# Side-chain swaps in a minibinder against an SRPBCC family protein

The binder covered a largely helical surface of an SRPBCC family protein from the Terrabacteria group. This surface ran from a patch of leucines, isoleucines and valine, bordered by loops, past a phenylalanine to a cluster of arginines.

Target sequence: MARVSYTVTTDVSPQVVWDALTEFGPRRAELWPDLSPSSFKVLERGETWARVREGTAGLGIWSIERYEWKEPVITATVEEANAAQTGGTWRMEVRPRNGGGSVLTINMDRRAKGIVGHLIHGLFQITNGRFLAGRTRRMLSNLRG

Starting binder, 63 residues: NNEKKRVIRVAVVLLSQLAEEYEDVVEDAEDGDDDEEEVEEEMAAFMIAMFILAKLAIKLQKQ

Folding the sequences together gives this model.
Amino acid sequence: MARVSYTVTTDVSPQVVWDALTEFGPRRAELWPDLSPSSFKVLERGETWARVREGTAGLGIWSIERYEWKEPVITATVEEANAAQTGGTWRMEVRPRNGGGSVLTINMDRRAKGIVGHLIHGLFQITNGRFLAGRTRRMLSNLRG
Amino acid sequence: NNEKKRVIRVAVVLLSQLAEEYEDVVEDAEDGDDDEEEVEEEMAAFMIAMFILAKLAIKLQKQ
Repeated sequence: MARVSYTVTTDVSPQVVWDALTEFGPRRAELWPDLSPSSFKVLERGETWARVREGTAGLGIWSIERYEWKEPVITATVEEANAAQTGGTWRMEVRPRNGGGSVLTINMDRRAKGIVGHLIHGLFQITNGRFLAGRTRRMLSNLRG
Repeated sequence: NNEKKRVIRVAVVLLSQLAEEYEDVVEDAEDGDDDEEEVEEEMAAFMIAMFILAKLAIKLQKQ
């Protein structure tokens, strides 16, 4: 099981960050460093929600997640996955940072499934969200460039 | 078997990603005014995670 919370700061404005977090076109896979373009597919979407398949090409890791959002919060819930149990969540909130830019608060509450799932989620927990914060900062750096 | 091979491949990819993040922590520590205690904790967490993954990958490869 992984239950972690972390924060990340950025010079990018809250609106630009928000637009990126709710981006479910092909650009999403260009922004997130660990999302495979060949494994990413939007299954259904509405104005404030999306069901997507996300995965890692060549590794056989996949999930189907339902994203729901109401600015400034977006939440993903696992509907089906081969490395995580149904019902696990990933929540992001974007707020203005004093002095400019944004603060992102991220909360994950997911349960592992299978050997690969326990490996991945165990590492999230061992690093106490630090690994995930770094991956999030890389995504944010792609917005600046 | 295929599951074993998949676990090894995942461990290797995770090791690469952890190494990227560890390099950032080391680089930040070299640059700066970061809290020494926080930096040490962060470096330790990454080193522990990488050590565990490396041991697992080696063990599985030898089976």

All structures were modelled, and each swap's effect on binding was calculated rather than measured. Every variant was built from, and compared with, the best design so far.

## 1. p.Glu21Asp

Computed binding went down sharply with p.Glu21Asp. Glu21, in the binder's first helix, had rested against target Phe131, Gly134 and Arg135 and formed salt bridges with Arg135 and Arg138. The variant could not be placed reliably. Aspartate keeps the charge but is one carbon shorter, so reach probably mattered.

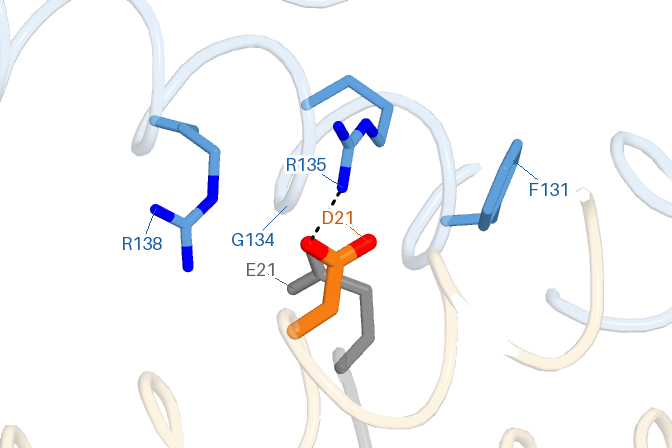
The p.Glu21Asp swap, old side chain gray and new orange, with target Phe131, Gly134, Arg135 and Arg138 in blue. Only one of the repeated predictions is pictured each time, with dashes for its possible hydrogen bonds; the text goes by what most predictions agree on, which may be fewer bonds.

## 2. p.Val10Ala + p.Leu18Thr + p.Glu20Met

The calculation strongly disfavored p.Val10Ala + p.Leu18Thr + p.Glu20Met. Binder Val10 had touched target Leu59, Ile61 and Val116, Leu18 had met target Leu123 and Phe131, and Glu20 had paired with target Arg135. No dependable complex emerged, and lost hydrophobic bulk, lost charge or both could have been responsible.

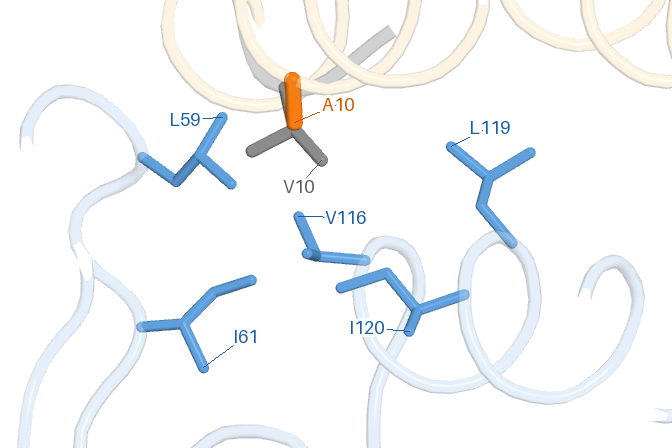
The p.Val10Ala swap among target Leu59, Ile61, Val116, Leu119 and Ile120.

## 3. p.Glu42Ser

The modelled interface improved with p.Glu42Ser, which was carried forward. In the binder's second helix, glutamate had merely leaned on target Arg130, whereas serine formed a hydrogen bond with it. A short, well-placed hydroxyl apparently served better than an opposite charge that made no salt bridge.

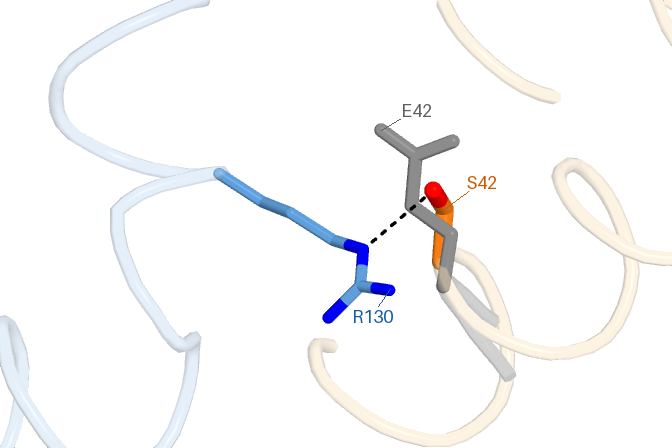
The p.Glu42Ser swap beside target Arg130.

## 4. p.Arg6Trp + p.Asp31Asn + p.Ile48Lys

Together, p.Arg6Trp + p.Asp31Asn + p.Ile48Lys were predicted to boost binding, and all were kept. Binder Arg6 had hydrogen-bonded to the backbone of target Leu59 and Gly60. Tryptophan retained the Leu59 bond and spread its broad side chain over target Gly60, Ile61, Asn82 and Val116. Binder Lys48 settled against target Ile126, which isoleucine had only grazed, while position 31 made no lasting contact. The added packing plausibly helped, though no swap was tested alone.

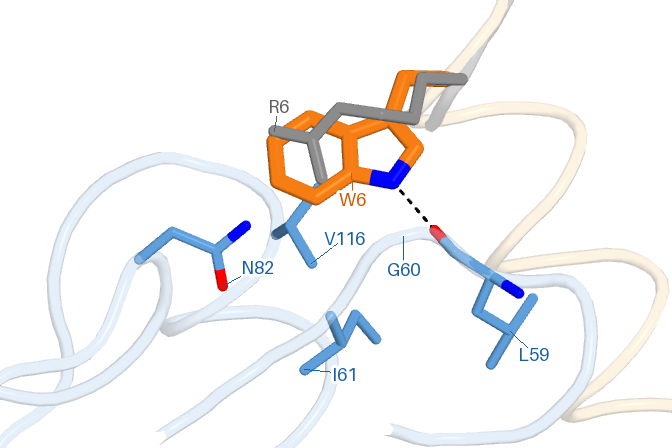
The p.Arg6Trp swap with target Leu59, Gly60, Ile61, Asn82 and Val116.

## 5. p.Trp6Tyr + p.Val7Tyr + p.Ser42His

Predicted affinity was much lower for p.Trp6Tyr + p.Val7Tyr + p.Ser42His. Binder Tyr6 preserved the bond to target Leu59 but gave up Gly60, Ile61 and Asn82. Binder Tyr7 reached target Val116 as well as Ile115, and His42 still hydrogen-bonded to target Arg130. Elsewhere, binder Val10 left target Ile61, and binder Glu38 lost its salt bridge to Arg130, suggesting a wider disturbance of the fit.

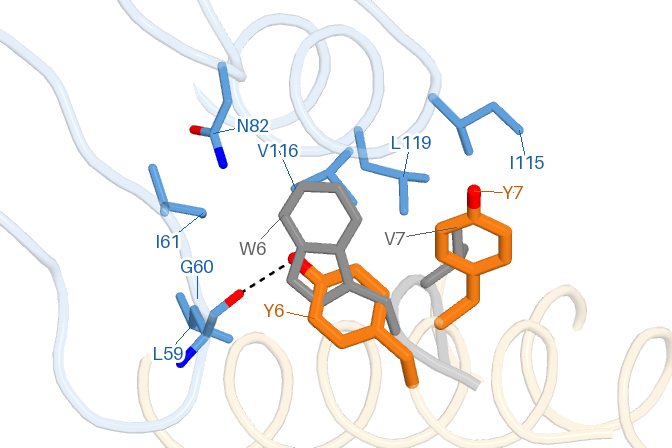
The p.Trp6Tyr + p.Val7Tyr swaps near target Leu59, Ile61, Asn82, Ile115 and Val116.

## 6. p.Asp28Arg

With p.Asp28Arg, computed binding went up, making this the best design so far. The aspartate, in the binder's first helix, had no stable partner. Arginine lay against target Arg137 despite their like charges, while binder Asp24 lost its salt bridge to target Arg138. Arginines can stack, but these contacts did not clearly explain the gain.

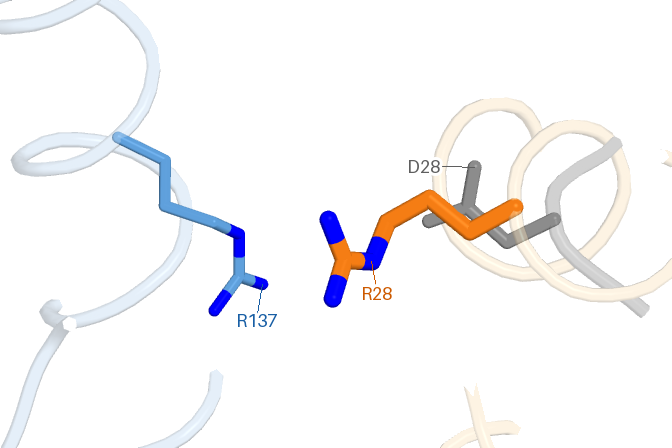
The p.Asp28Arg swap next to target Arg137.

## 7. p.Glu3His + p.Leu14Asn + p.Gln17Tyr

The modelled interface deteriorated badly under p.Glu3His + p.Leu14Asn + p.Gln17Tyr. Binder Glu3 had only brushed target Ile115, but Leu14 had contacted target Leu119 and Leu123. Binder Gln17 had hydrogen-bonded to target Asp34 while lying against Phe131 and Arg135. Without a trustworthy pose, a buried polar group at 14 and crowding at 17 remained conjectures.

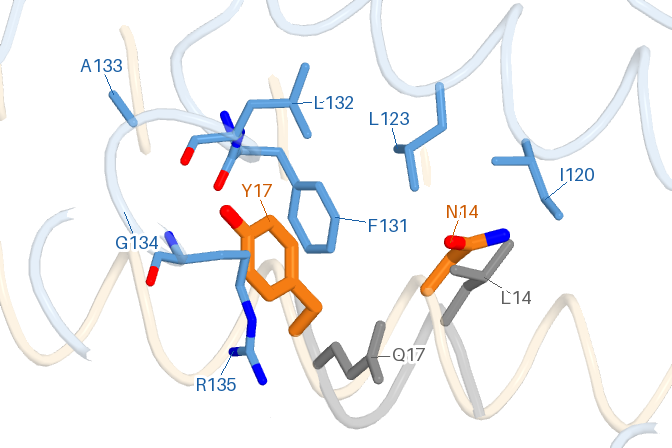
The p.Gln17Tyr + p.Leu14Asn swaps, laid onto the earlier design's pose, near target Ile120, Leu123, Phe131 and Arg135.

## 8. p.Val13Ile + p.Glu23Arg + p.Leu53Phe

Predicted affinity stayed about level with p.Val13Ile + p.Glu23Arg + p.Leu53Phe, and the set was not adopted. Binder Ile13 touched target Gly58 in addition to Leu59, Phe53 touched target Leu123 in addition to Leu119, and position 23 remained unengaged. Nearby contacts shifted, with binder Val10 and Leu14 both leaving target Leu119, so gains and losses may have cancelled.

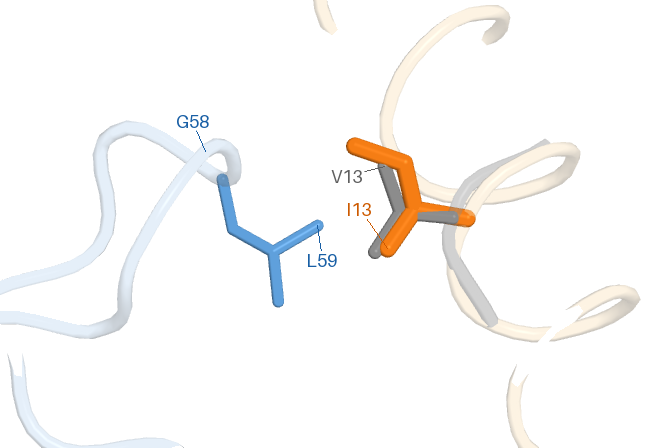
The p.Val13Ile swap beside target Gly58 and Leu59.

## 9. p.Ala29Leu

The p.Ala29Leu swap left computed binding essentially unchanged and was not kept. Neither side chain at this first-helix position held contact with the target, so the extra hydrophobic bulk presumably had nothing to cover.

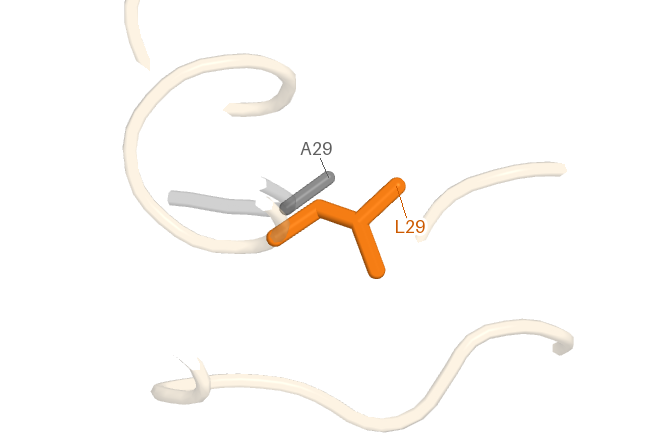
The p.Ala29Leu swap, with no target residue close enough to draw.

## 10. p.Ala44Gly

The calculation was largely indifferent to p.Ala44Gly, and alanine stayed. This second-helix position had no steady target partner before or after. Glycine tends to destabilize helices, but no clear penalty appeared here.

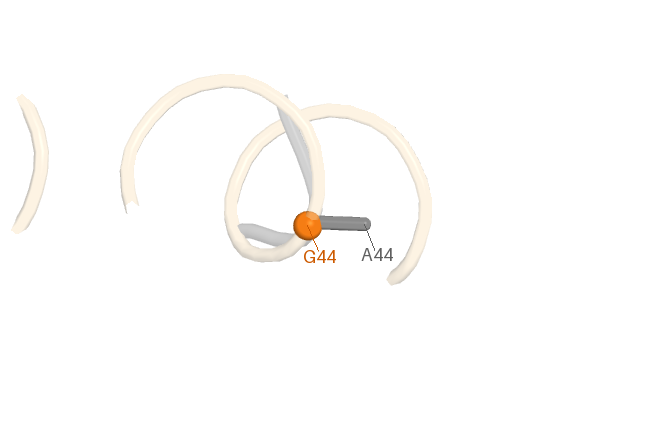
The p.Ala44Gly swap, with no target residue within drawing range.

## 11. p.Ala49Gln

The p.Ala49Gln swap was predicted to diminish binding. Binder Ala49 had sat at the edge of contact with target Leu123, Ile126 and Thr127. Glutamine pressed on Leu123, while target Leu119 lost binder Val10 and Leu53 and gained Leu56. The longer, polar side chain may have fitted this mostly hydrophobic space poorly.

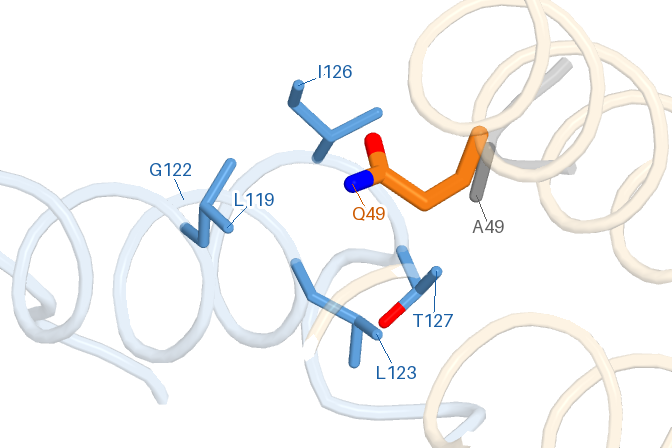
The p.Ala49Gln swap facing target Leu119, Gly122, Leu123, Ile126 and Thr127.

## 12. p.Leu14Ala

Computed binding held roughly steady with p.Leu14Ala, which was not carried forward. Binder Leu14 had rested on target Leu119 and Leu123, whereas alanine scarcely reached Leu123. Binder Val10 switched from target Leu119 to Ile120. Although it faced the hydrophobic patch, the leucine's bulk appeared dispensable.

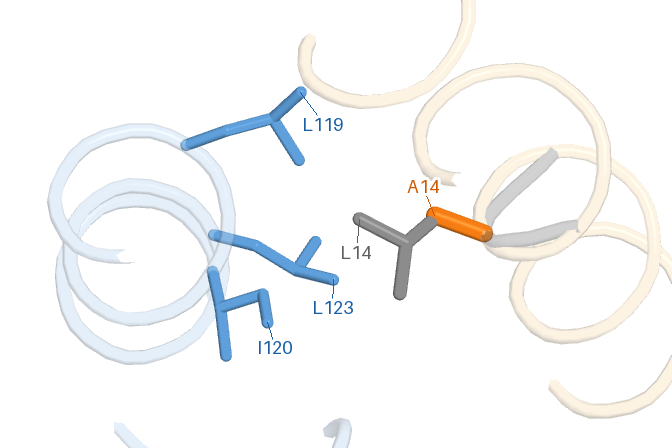
The p.Leu14Ala swap with target Leu119, Ile120 and Leu123.

## 13. p.Glu21Arg + p.Glu38Arg + p.Glu41Gly

Predicted affinity was far lower after p.Glu21Arg + p.Glu38Arg + p.Glu41Gly. Binder Arg21 kept the glutamate's packing but replaced its salt bridges with positive charge near target Arg135 and Arg138. Binder positions 38 and 41 lost their salt bridges to target Arg130, and Arg38 approached target Arg137. Exchanging attraction for repulsion across the cluster was the likely cause.

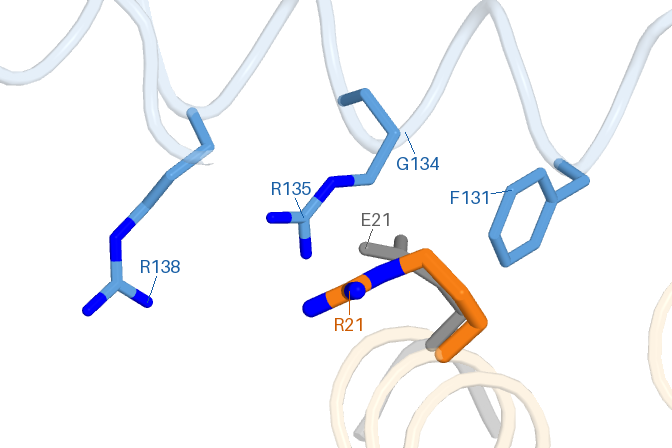
The p.Glu21Arg swap against target Phe131, Gly134, Arg135 and Arg138.

## 14. p.Leu14Gln + p.Glu21Ala + p.Ser42Ala

The combination p.Leu14Gln + p.Glu21Ala + p.Ser42Ala was heavily disfavored by the calculation, which found no convincing arrangement. The alanines removed the carboxylate that had paired with target Arg135 and Arg138 and the hydroxyl at the Arg130 contact. Binder Gln14 brought polarity to a position facing target leucines. Losing Glu21 was a plausible cause, given variant 1, but was not isolated here.

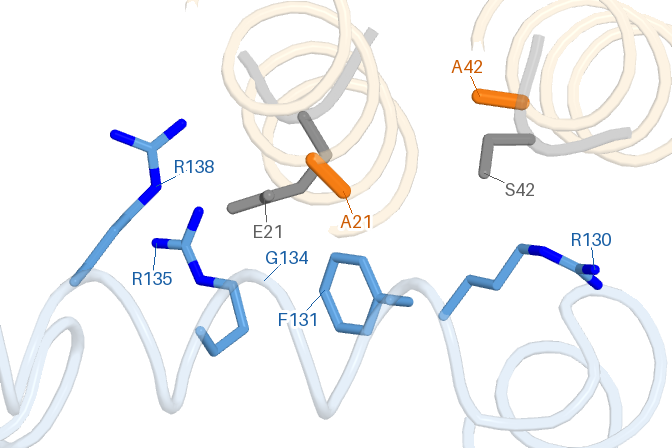
The p.Glu21Ala + p.Ser42Ala swaps, overlaid on the earlier design's pose, with target Arg130, Phe131, Arg135 and Arg138.

## 15. p.Val10Met + p.Ala11Asp + p.Arg28Thr

Computed binding went down steeply for p.Val10Met + p.Ala11Asp + p.Arg28Thr. Binder Val10 had nestled among target Ile61, Val116 and Leu119, Ala11 had skimmed Leu119, and Arg28 had met target Arg137. The variant's placement was uncertain. A longer side chain or a charge at the hydrophobic patch could have hurt, as could removing the arginine.

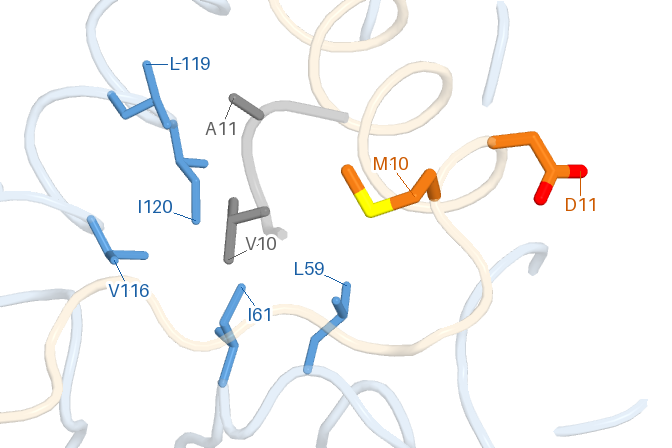
The p.Val10Met + p.Ala11Asp swaps, placed on the earlier design's pose, near target Leu59, Ile61, Val116 and Leu119.

## 16. p.Asp24Glu

Predicted affinity barely moved with p.Asp24Glu, so aspartate was retained. Binder Asp24 had only glancing contact with target Arg137 and Arg138. The longer glutamate merely grazed Arg138 and formed no salt bridge, consistent with the neutral result.

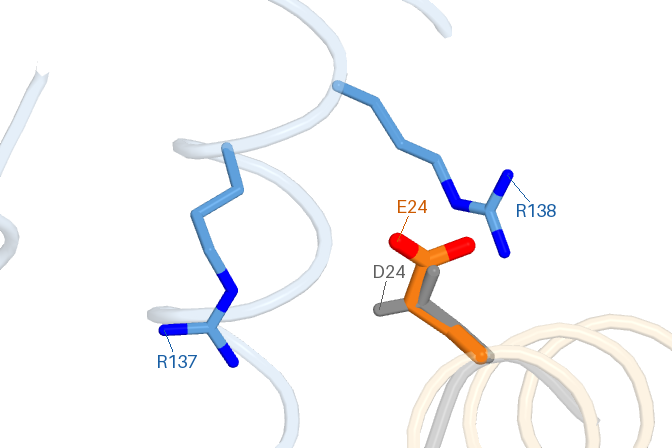
The p.Asp24Glu swap near target Arg137 and Arg138.

## 17. p.Phe46Asp

The modelled interface deteriorated greatly with p.Phe46Asp. From the binder's second helix, the phenylalanine had covered target Thr127, Arg130 and Phe131, whereas aspartate held no contact. Binder Glu21 also slipped off target Phe131 and Gly134, although binder Glu20 traded its backbone hydrogen bond with target Arg138 for a salt bridge. Even beside an arginine, negative charge apparently could not replace the ring's packing.

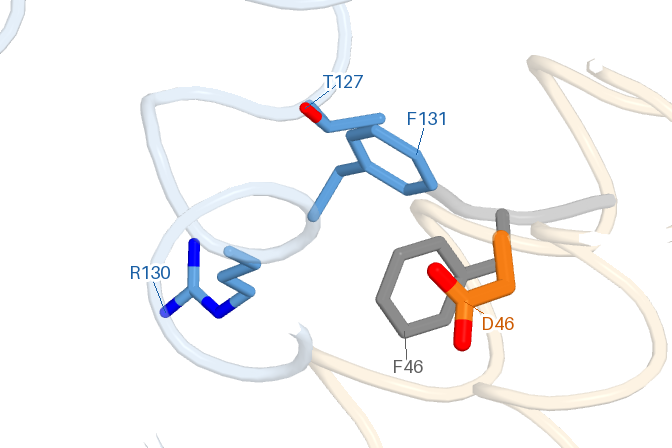
The p.Phe46Asp swap with target Thr127, Arg130 and Phe131.

## The resulting design

Variant 6 was the overall best, with predicted affinity far higher than at the start. It carried p.Arg6Trp + p.Asp28Arg + p.Asp31Asn + p.Glu42Ser + p.Ile48Lys.

Final sequence: NNEKKWVIRVAVVLLSQLAEEYEDVVERAENGDDDEEEVEESMAAFMKAMFILAKLAIKLQKQ

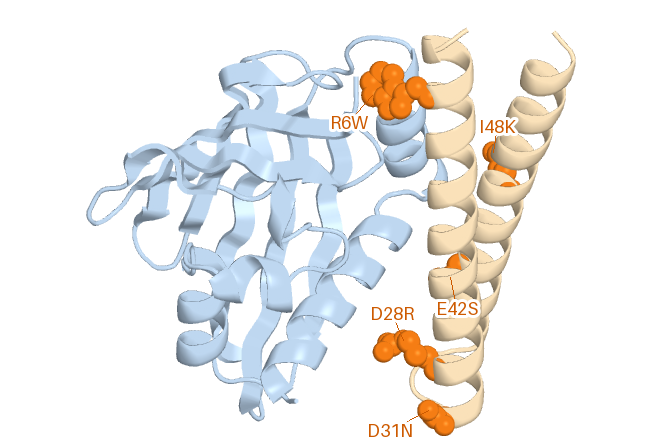
The whole final complex, target pale blue and binder pale orange, with side chains that differ from the start as orange spheres.

## What this target wants

The predictions most clearly favored keeping binder Glu21, long and acidic enough to engage target Arg135 and Arg138, and Phe46, lying against target Thr127, Arg130 and Phe131. Single swaps also supported a small hydrogen-bonding serine at binder position 42 and, for unclear reasons, arginine at 28.

Combined swaps gave less direct support to binder Trp6, hydrophobic Val10 and Leu18, hydrogen-bonding Gln17, Lys48, and glutamates at 20, 38 and 41 facing target arginines. The swaps tried alone at binder positions 14, 24, 29 and 44 made little difference.

The calculations disfavored shortening Glu21, replacing Phe46 with an acid and enlarging Ala49 to glutamine. They also disfavored combinations that put polar groups against the hydrophobic patch or stripped salt bridges from the arginine cluster.